The starting design is an antibody Fv modelled against a FeoC-type helix-turn-helix transcriptional regulator domain from Alphaproteobacteria.

Target sequence: MLILELKKYIMEHPRVSLLEITKKFNLSGEQARNMLDHWVERGKLDRFKPTQICGGCKCVNDECLVLSMELYTWNKV

Starting design: VH: EVQLQQSGAELVKPGASVKLSCTASGFTITDQLIHWVKQRPEQGLEWIGRILAKLGNIKYDPKFQGKATITADTSSNSAYLQLSSLTSEDTAVYYCSRFEPFRGLLYWGQGTLVTVSA VL: DIQMTQSPSSLSASLGGKVTITCKASQDIRNYLAWYQHKPGKGPRLLIHYASNLAPGIPSRFSGSGSGRDYSFSISNLEPEDIATYYCLQHYSGTTFGGGTKLEIK

Folding the sequences together gives this model.
């Protein structure tokens, strides 16, 4: 199931970006964020911003930049 | 509510400089992309550039490099557009806008008229 | 540098009618194409984003379509409030407005 694969991926990759998720699962940014919102609203998943732009990320446009700045960590407590 | 409040109209002489402001309310500009757009009555809309304030990341259209300087001040929650060496071609309305993920340039200020007249 | 060619530059149509405006990009812009309405004295208003999606609060008589380099925007059931200038905007690489289309209703 896509949702279970997504959960497993996030748990295995702390501080994963929305951009990385869209690439891994071939989702639009909006599709990915909508799936993640369920967990964020219930406190299972933390959404946060980086203190620096990703040094290895290459973005051709503003949408890509914004997606790369939206980070996630699964909340184990 | 999300709002962008721009500074008032400017009447300036050729060769001078002007600095326009765009102040956010209802959100902080720190993690936001603020864009600047020029509108001349007969020439339509032209993109000038944008800034990500938190990281100091700035991009300009090549036509505005050397003409425009975009800055931000997170303590005043404002972005700025400075125009240098003014000519009659700089007479326009200047808009600021906030980029919205998945939507593009959704929120706009009211515009600032700059008139360059001898 | 992506060039945007918007056609036509002006358009006259009747109330209740339908108009179509096109934008052609100099390269594939992957549907990173938006449509704006601009009226004197007001900031631009987002109508369509990602080529075909209606922006919040925009009536369905506005529509967009296209892909790759070729994009279209239509207004059906024209109303007097639709008198405005319309612009496309690409934001795939850099940011570029089309030349605009001034719509008049006779």
């Amino acid at each position: 199931m896509l949702i279970l694969e997504l959960k497993k991926y996030i748990m295995e990759h702390p501080r994963v970006s929305l951009l990385e998720i869209t690439k891994k699962f071939n989702l639009s940014g909006e599709q990915a964020r909508n799936m993640l919102d369920h967990w964020v609203e219930r406190g299972k998943l933390d959404r946060f911003k980086p203190t620096q732009i990703c040094g290895g990320c290459k973005c051709v446009n503003d949408e890509c930049l914004v997606l790369s700045m939206e980070l996630y960590t699964w909340n184990k407590v | 509510e999300v709002q962008l409040q721009q500074s008032g109209a400017e009447l300036v002489k050729p060769g001078a400089s002007v600095k326009l402001s765009c102040t956010a309310s209802g959100f902080t500009i720190t993690d936001q992309l603020i864009h600047w757009v020029k509108q001349r009555p007969e020439q339509g809309l032209e993109w000038i550039g944008r800034i990500l304030a938190k990281l100091g990341n700035i991009k300009y259209d090549p036509k505005f490099q050397g003409k425009a300087t975009i800055t931000a001040d997170t303590s005043s929650n404002s972005a700025y557009l400075q125009l240098s060496s003014l000519t009659s071609e700089d007479t326009a309305v200047y808009y600021c806008s906030r980029f919205e993920p998945f939507r593009g340039l959704l929120y706009w200020g009211q515009g600032t008229l700059v008139t360059v007249s001898a | 540098d992506i060039q945007m060619t918007q056609s036509p530059s002006s358009l006259s149509a009747s109330l209740g009618g339908k108009v179509t405006i096109t934008c052609k990009a100099s390269q594939d812009i992957r549907n990173y194409l938006a449509w704006y309405q601009h009226k004197p004295g007001k900031g631009p208003r987002l109508l369509i984003h990602y080529a075909s999606n209606l922006a919040p609060g925009i009536p369905s008589r506005f529509s967009g379509s296209g892909s790759g380099r070729d994009y279209s925007f239509s207004i059906s059931n024209l109303e007097p409030e639709d008198i405005a200038t319309y612009y496309c905007l690409q934001h795939y690489s850099g940011t570029t407005f089309g030349g605009g289309t001034k719509l008049e209703i006779k």

H: and L: mark the binder's heavy and light chains, and unprefixed residues belong to the target. Numbering is sequential along each chain. All structures and outcomes here are computed predictions, and none has been measured.

CDR-H3 lies against the target's helices, with H:Phe99, H:Pro101 and H:Phe102 packing there and H:Arg103 forming a salt bridge with Glu30. H:Leu33, H:His35 and H:Arg50 surround Asp62. CDR-H2 covers the loop from Pro50 to Ile53, while the light chain touches Asn61 and Glu63. Each variant is compared with the reference, the best design up to that point.

## Variant 1

Which direction does predicted binding move with H:P101A?

Result: Downward. Alanine still packs on Val66 from CDR-H3, and H:Leu33 and H:Leu52 even gain contacts, so lost contacts do not explain the drop. Proline may help by stiffening the loop or filling more space.

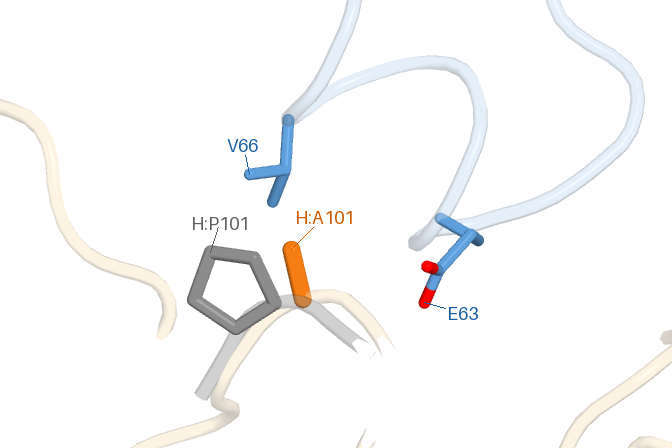
H:P101A beside Glu63 and Val66, with the old side chain gray, the new one orange and target residues blue. Throughout, dashed lines are the polar contacts of just the one model drawn; a bond that most other predictions lack is treated as absent in the text.

## Variant 2

Say we engineer H:F99L and H:F102Y into CDR-H3. Is a gain, a loss or no real change in binding expected?

Result: A loss, with no reliable placement on the target. In the reference, H:Phe99 packs on Asp62, Glu63 and Val66, and H:Phe102 on Gly29, Glu30, Arg33, Glu63 and Leu67. Either shrinking the first side chain or adding a hydroxyl to the second could spoil the fit.

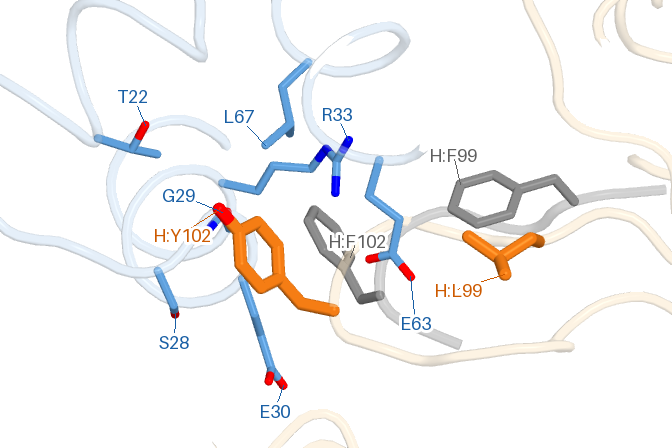
H:F102Y and H:F99L near Gly29, Glu30, Arg33, Glu63 and Leu67.

## Variant 3

Is L:H91L a predicted improvement over the reference?

Result: Yes, and it becomes the reference. Both histidine and leucine only graze Asn61 from CDR-L3, though H:Leu52 now packs on Ile53. The benefit is probably indirect, perhaps from better packing within the antibody.

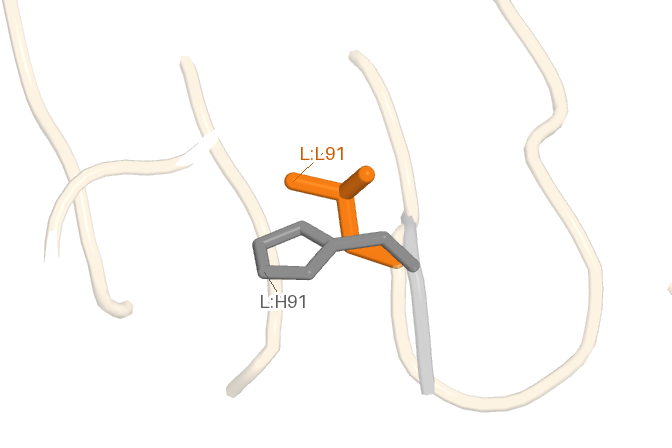
L:H91L, with no target residue near enough to draw.

## Variant 4

Is the variant with H:L33V, H:H35K and L:L91D expected to keep, gain or lose binding?

Result: It is likely to lose a great deal, and its position becomes uncertain. In the reference, H:Leu33 packs on Asp62 and H:His35 hydrogen-bonds to it. Lysine might seem a natural partner for aspartate, but new charges at H:35 and L:91 may be costly to bury. No single mutation can be blamed.

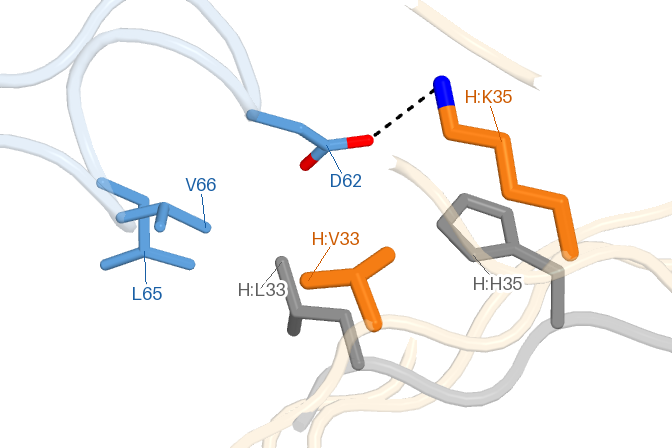
H:L33V and H:H35K by Asp62, Leu65 and Val66.

## Variant 5

Do H:L55W and L:Y92S improve the modelled affinity?

Result: Yes, and both are carried forward. Tryptophan packs on Gln52 and Ile53 as leucine did, possibly covering more of that loop. Serine keeps the hydrogen bond to Asn61, which comes from the binder's backbone and needs no tyrosine ring. The contacts do not reveal which mutation helps.

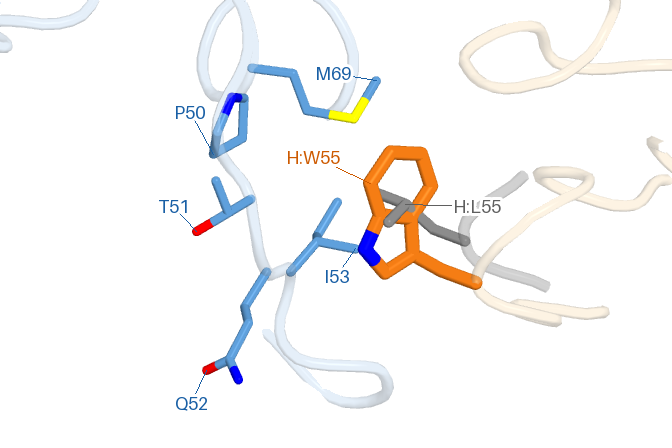
H:L55W against Pro50, Thr51, Gln52, Ile53 and Met69.

## Variant 6

Which way does predicted binding move with H:L33Y, H:P101V and L:S93G?

Result: Sharply downward, leaving no dependable model of the complex. Previously H:Leu33 packed on Asp62, H:Pro101 packed on Val66, and L:Ser93 brushed Val60 and Asn61. Tyrosine could crowd Asp62, and the other mutations could loosen their loops, but these effects are not separated here.

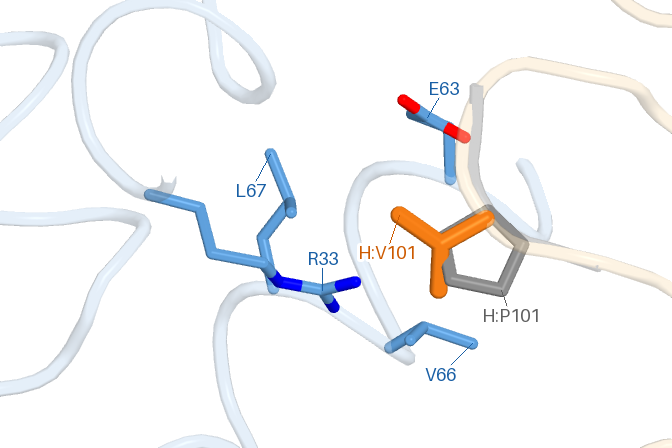
H:P101V, overlaid on the earlier design's pose, near Arg33, Glu63, Val66 and Leu67.

## Variant 7

Suppose we introduce H:D31M, H:W55F and H:P101V. Is the prediction a gain, a loss or no real change?

Result: A gain, and this becomes the reference. H:Met31 gives up the salt bridge that aspartate made with Lys49 in the previous reference, but packs on Lys49 and Met69. H:Phe55 adds Thr51 to its loop contacts, and H:Val101 packs on Glu63 as well as Val66. Glu63 also trades a hydrogen bond from the H:Phe102 backbone for one from L:Tyr32.

Broader nonpolar packing plausibly explains the gain, which belongs to the combination. Valine at H:101 is evidently tolerable, so it is unlikely to explain variant 6 alone.

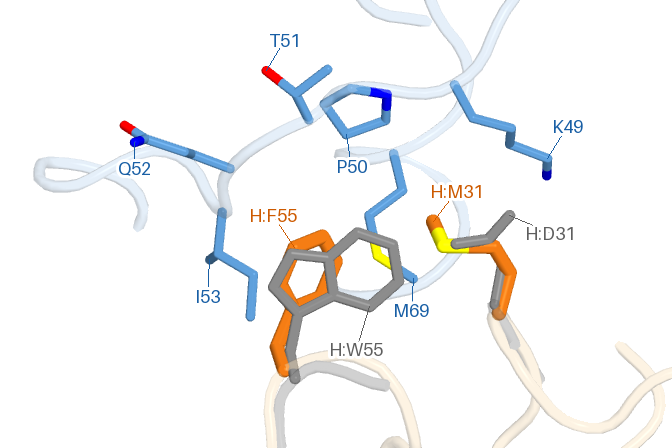
H:W55F and H:D31M along Lys49 to Ile53 and Met69.

## Variant 8

Does combining H:F102A with L:S92N improve on the reference in the model?

Result: No, it is a large step backward. Alanine makes a backbone hydrogen bond to Glu63 but loses the ring's packing across both helices, and L:Tyr32 loses its hydrogen bond. L:Asn92 preserves the backbone bond to Asn61, which makes the missing ring the likelier cause.

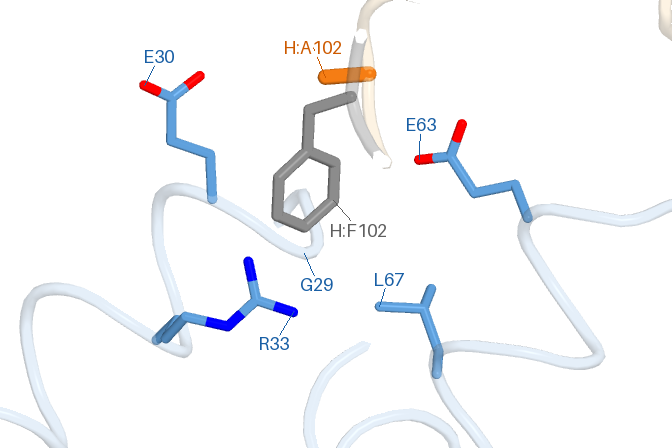
H:F102A among Gly29, Glu30, Arg33, Glu63 and Leu67.

## Variant 9

Should we expect H:L52E to keep, gain or lose binding?

Result: It is likely to lose binding. Leucine packs on Ile53, Leu65 and Met69 from CDR-H2, whereas glutamate retains only Met69. This hydrophobic patch presumably offers a carboxylate nothing to replace the water it sheds.

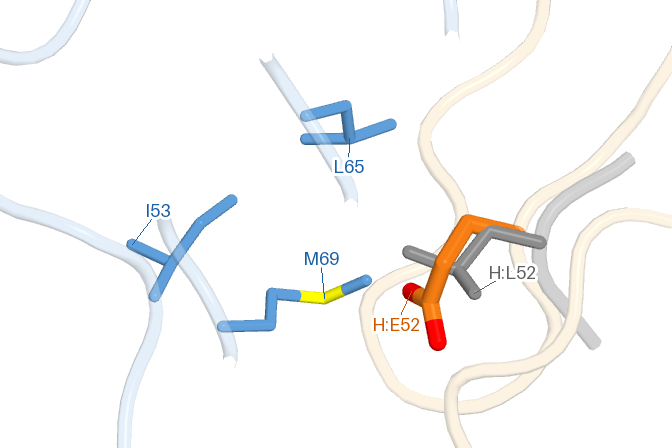
H:L52E facing Ile53, Leu65 and Met69.

## Variant 10

Does H:L33F raise the computed affinity?

Result: No, it drops. Phenylalanine reaches beyond Asp62 to Leu65, Val66 and Met69, but H:Leu52 loses its packing on Leu65. The ring may crowd its neighbor, so touching more of the target need not mean a better fit.

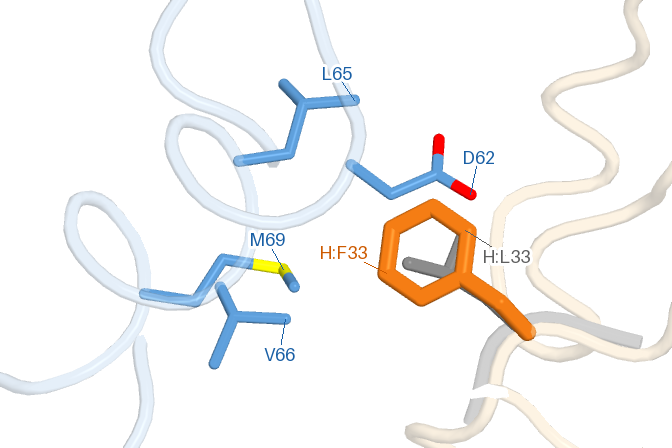
H:L33F beside Asp62, Leu65, Val66 and Met69.

## Variant 11

Where do L:Y32I and L:S93T take predicted binding?

Result: Nowhere; it stays about flat, and the reference stands. Isoleucine loses tyrosine's packing and hydrogen bond with Glu63 and merely skims Asn61. Threonine, like serine, hardly meets the target. The tyrosine contact appears dispensable, unless the new side chains compensate.

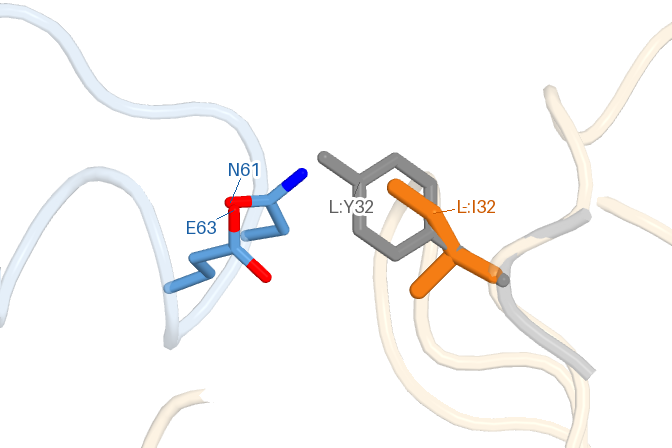
L:Y32I near Asn61 and Glu63.

## Variant 12

Say we put H:V101W into the binder. Is a gain, a loss or little change in binding predicted?

Result: A large loss. Tryptophan keeps Glu63 and Val66 and spreads onto Gly29, Arg33 and Leu67. H:Phe102 gains a backbone hydrogen bond but loses its packing on Gly29, Arg33 and Glu63. The bulky indole seems to displace a ring that fitted this site better.

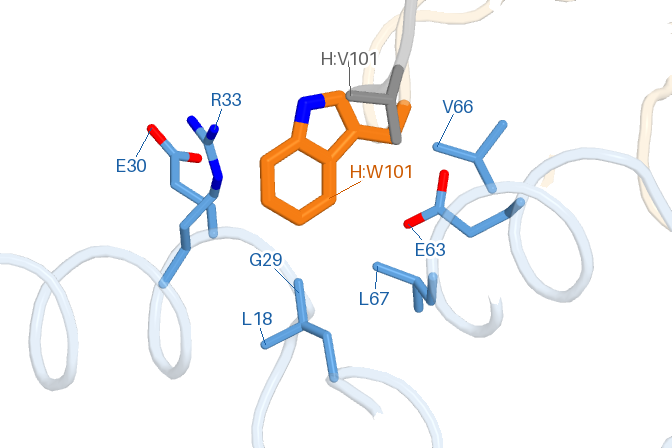
H:V101W against Gly29, Arg33, Glu63, Val66 and Leu67.

## Variant 13

Is the variant with H:L33D and L:G94D a predicted improvement?

Result: No, it is far worse and cannot be placed with confidence. H:Asp33 would put a negative charge where leucine packed on Asp62. L:Gly94 makes a backbone-to-backbone hydrogen bond with Val60, which an added side chain might disturb. Either could account for the decline.

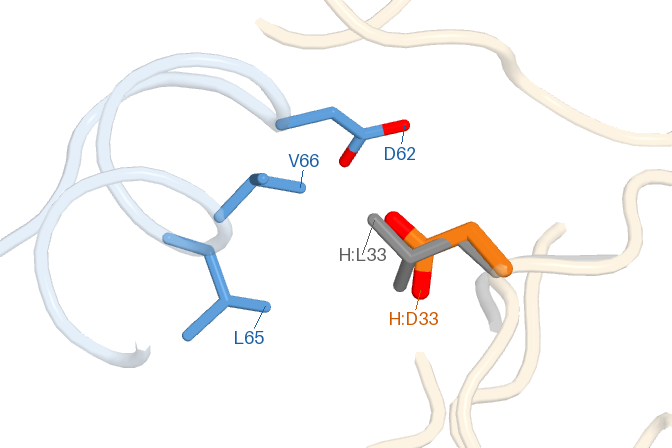
H:L33D, overlaid on the earlier design's pose, near Asp62, Leu65 and Val66.

## Variant 14

With H:K54T and H:F99N, is binding expected to hold, rise or fall?

Result: It is likely to fall steeply. H:Lys54 only brushes Pro50 and Thr51 in the reference, so little contact is lost when threonine leaves them. H:Asn99, however, gives up phenylalanine's packing and scarcely reaches Val66, and the H:His35 hydrogen bond to Asp62 disappears. The ring probably supports the center of the interface, though its mutation is not isolated.

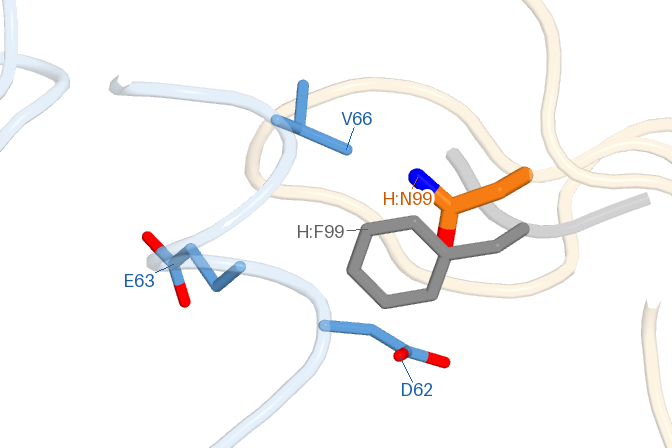
H:F99N by Asp62, Glu63 and Val66.

## Variant 15

Does H:F102V improve the predicted affinity?

Result: No, it drops sharply. Valine holds only Glu30, losing Gly29, Arg33, Glu63 and Leu67. Extra packing by H:Leu33, H:Phe55 and H:Val101 does not make up for it. This lone mutation suggests that the site needs phenylalanine's reach and flat shape as well as its hydrophobicity.

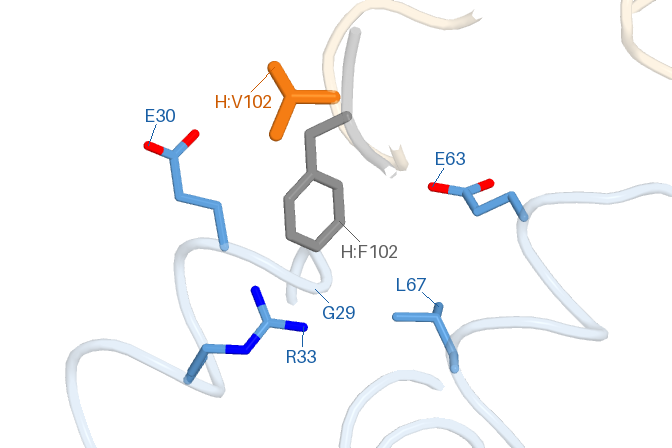
H:F102V among Gly29, Glu30, Arg33, Glu63 and Leu67.

## Variant 16

Which direction does modelled binding move with L:R30K and L:S92G?

Result: Neither; it stays roughly level, and the reference is kept. Lysine gives up arginine's glancing contact with Asn61, and H:Leu52 slips off Leu65. L:Gly92 maintains the backbone hydrogen bond to Asn61, as tyrosine, serine and asparagine all do.

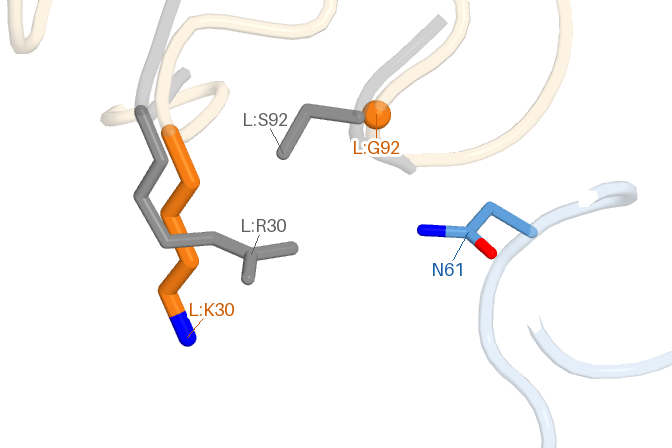
L:S92G and L:R30K near Asn61.

## Variant 17

Suppose we make H:M31I, H:F55L and H:V101L. Is binding expected to gain, lose or stay the same?

Result: A loss is expected. H:Ile31 keeps Lys49 and Met69, H:Leu55 loses Thr51, and H:Leu101 adds Leu67. Reduced loop coverage or crowding beside H:Phe102 could be responsible, but the contacts do not settle it.

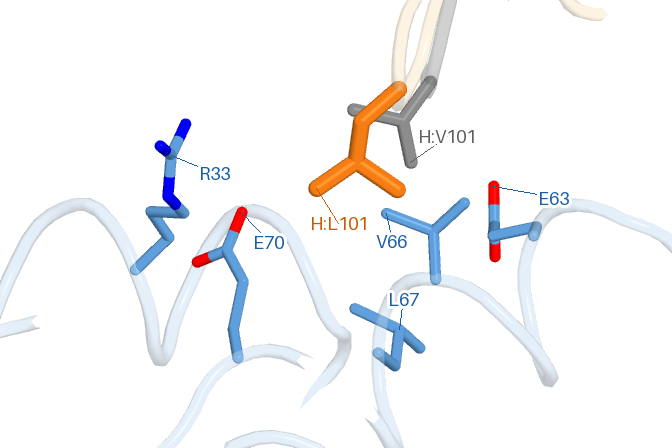
H:V101L near Arg33, Glu63, Val66 and Leu67.

## The final design

The best design is variant 7, which differs from the start by H:D31M, H:L55F, H:P101V, L:H91L and L:Y92S. It is predicted to bind far better than the start, with moderate confidence in the modelled interface.

Final design: VH: EVQLQQSGAELVKPGASVKLSCTASGFTITMQLIHWVKQRPEQGLEWIGRILAKFGNIKYDPKFQGKATITADTSSNSAYLQLSSLTSEDTAVYYCSRFEVFRGLLYWGQGTLVTVSA VL: DIQMTQSPSSLSASLGGKVTITCKASQDIRNYLAWYQHKPGKGPRLLIHYASNLAPGIPSRFSGSGSGRDYSFSISNLEPEDIATYYCLQLSSGTTFGGGTKLEIK

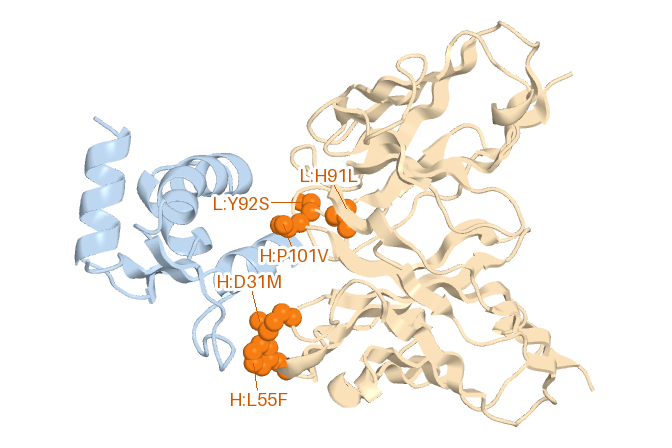
The final complex, with the target pale blue, the binder pale orange and side chains that differ from the start as orange spheres.

## What the target wants

On the helices, the predictions favor phenylalanine at H:102, spanning from Gly29 and Arg33 to Leu67, and probably another at H:99 over Asp62, Glu63 and Val66. A compact residue such as valine suits H:101 between them. H:Arg103 pairs with Glu30, although it is never varied.

Around Asp62, the best model keeps H:Leu33 with the polar partners H:His35 and H:Arg50. Toward the loop, the predictions favor nonpolar cover: leucine at H:52 on Ile53, Leu65 and Met69 and, on evidence from combined mutations, methionine at H:31 and an aromatic ring at H:55.

The light chain mainly supplies backbone hydrogen bonds, from L:92 to Asn61 and from L:Gly94 to Val60. Leucine is favored over histidine at L:91, while L:30, L:32, L:92 and L:93 appear tolerant.

The predictions argue against shrinking the CDR-H3 phenylalanines, placing acidic residues on the hydrophobic patch or beside Asp62, and putting large rings at H:33 or H:101, where new contacts come at a neighbor's expense.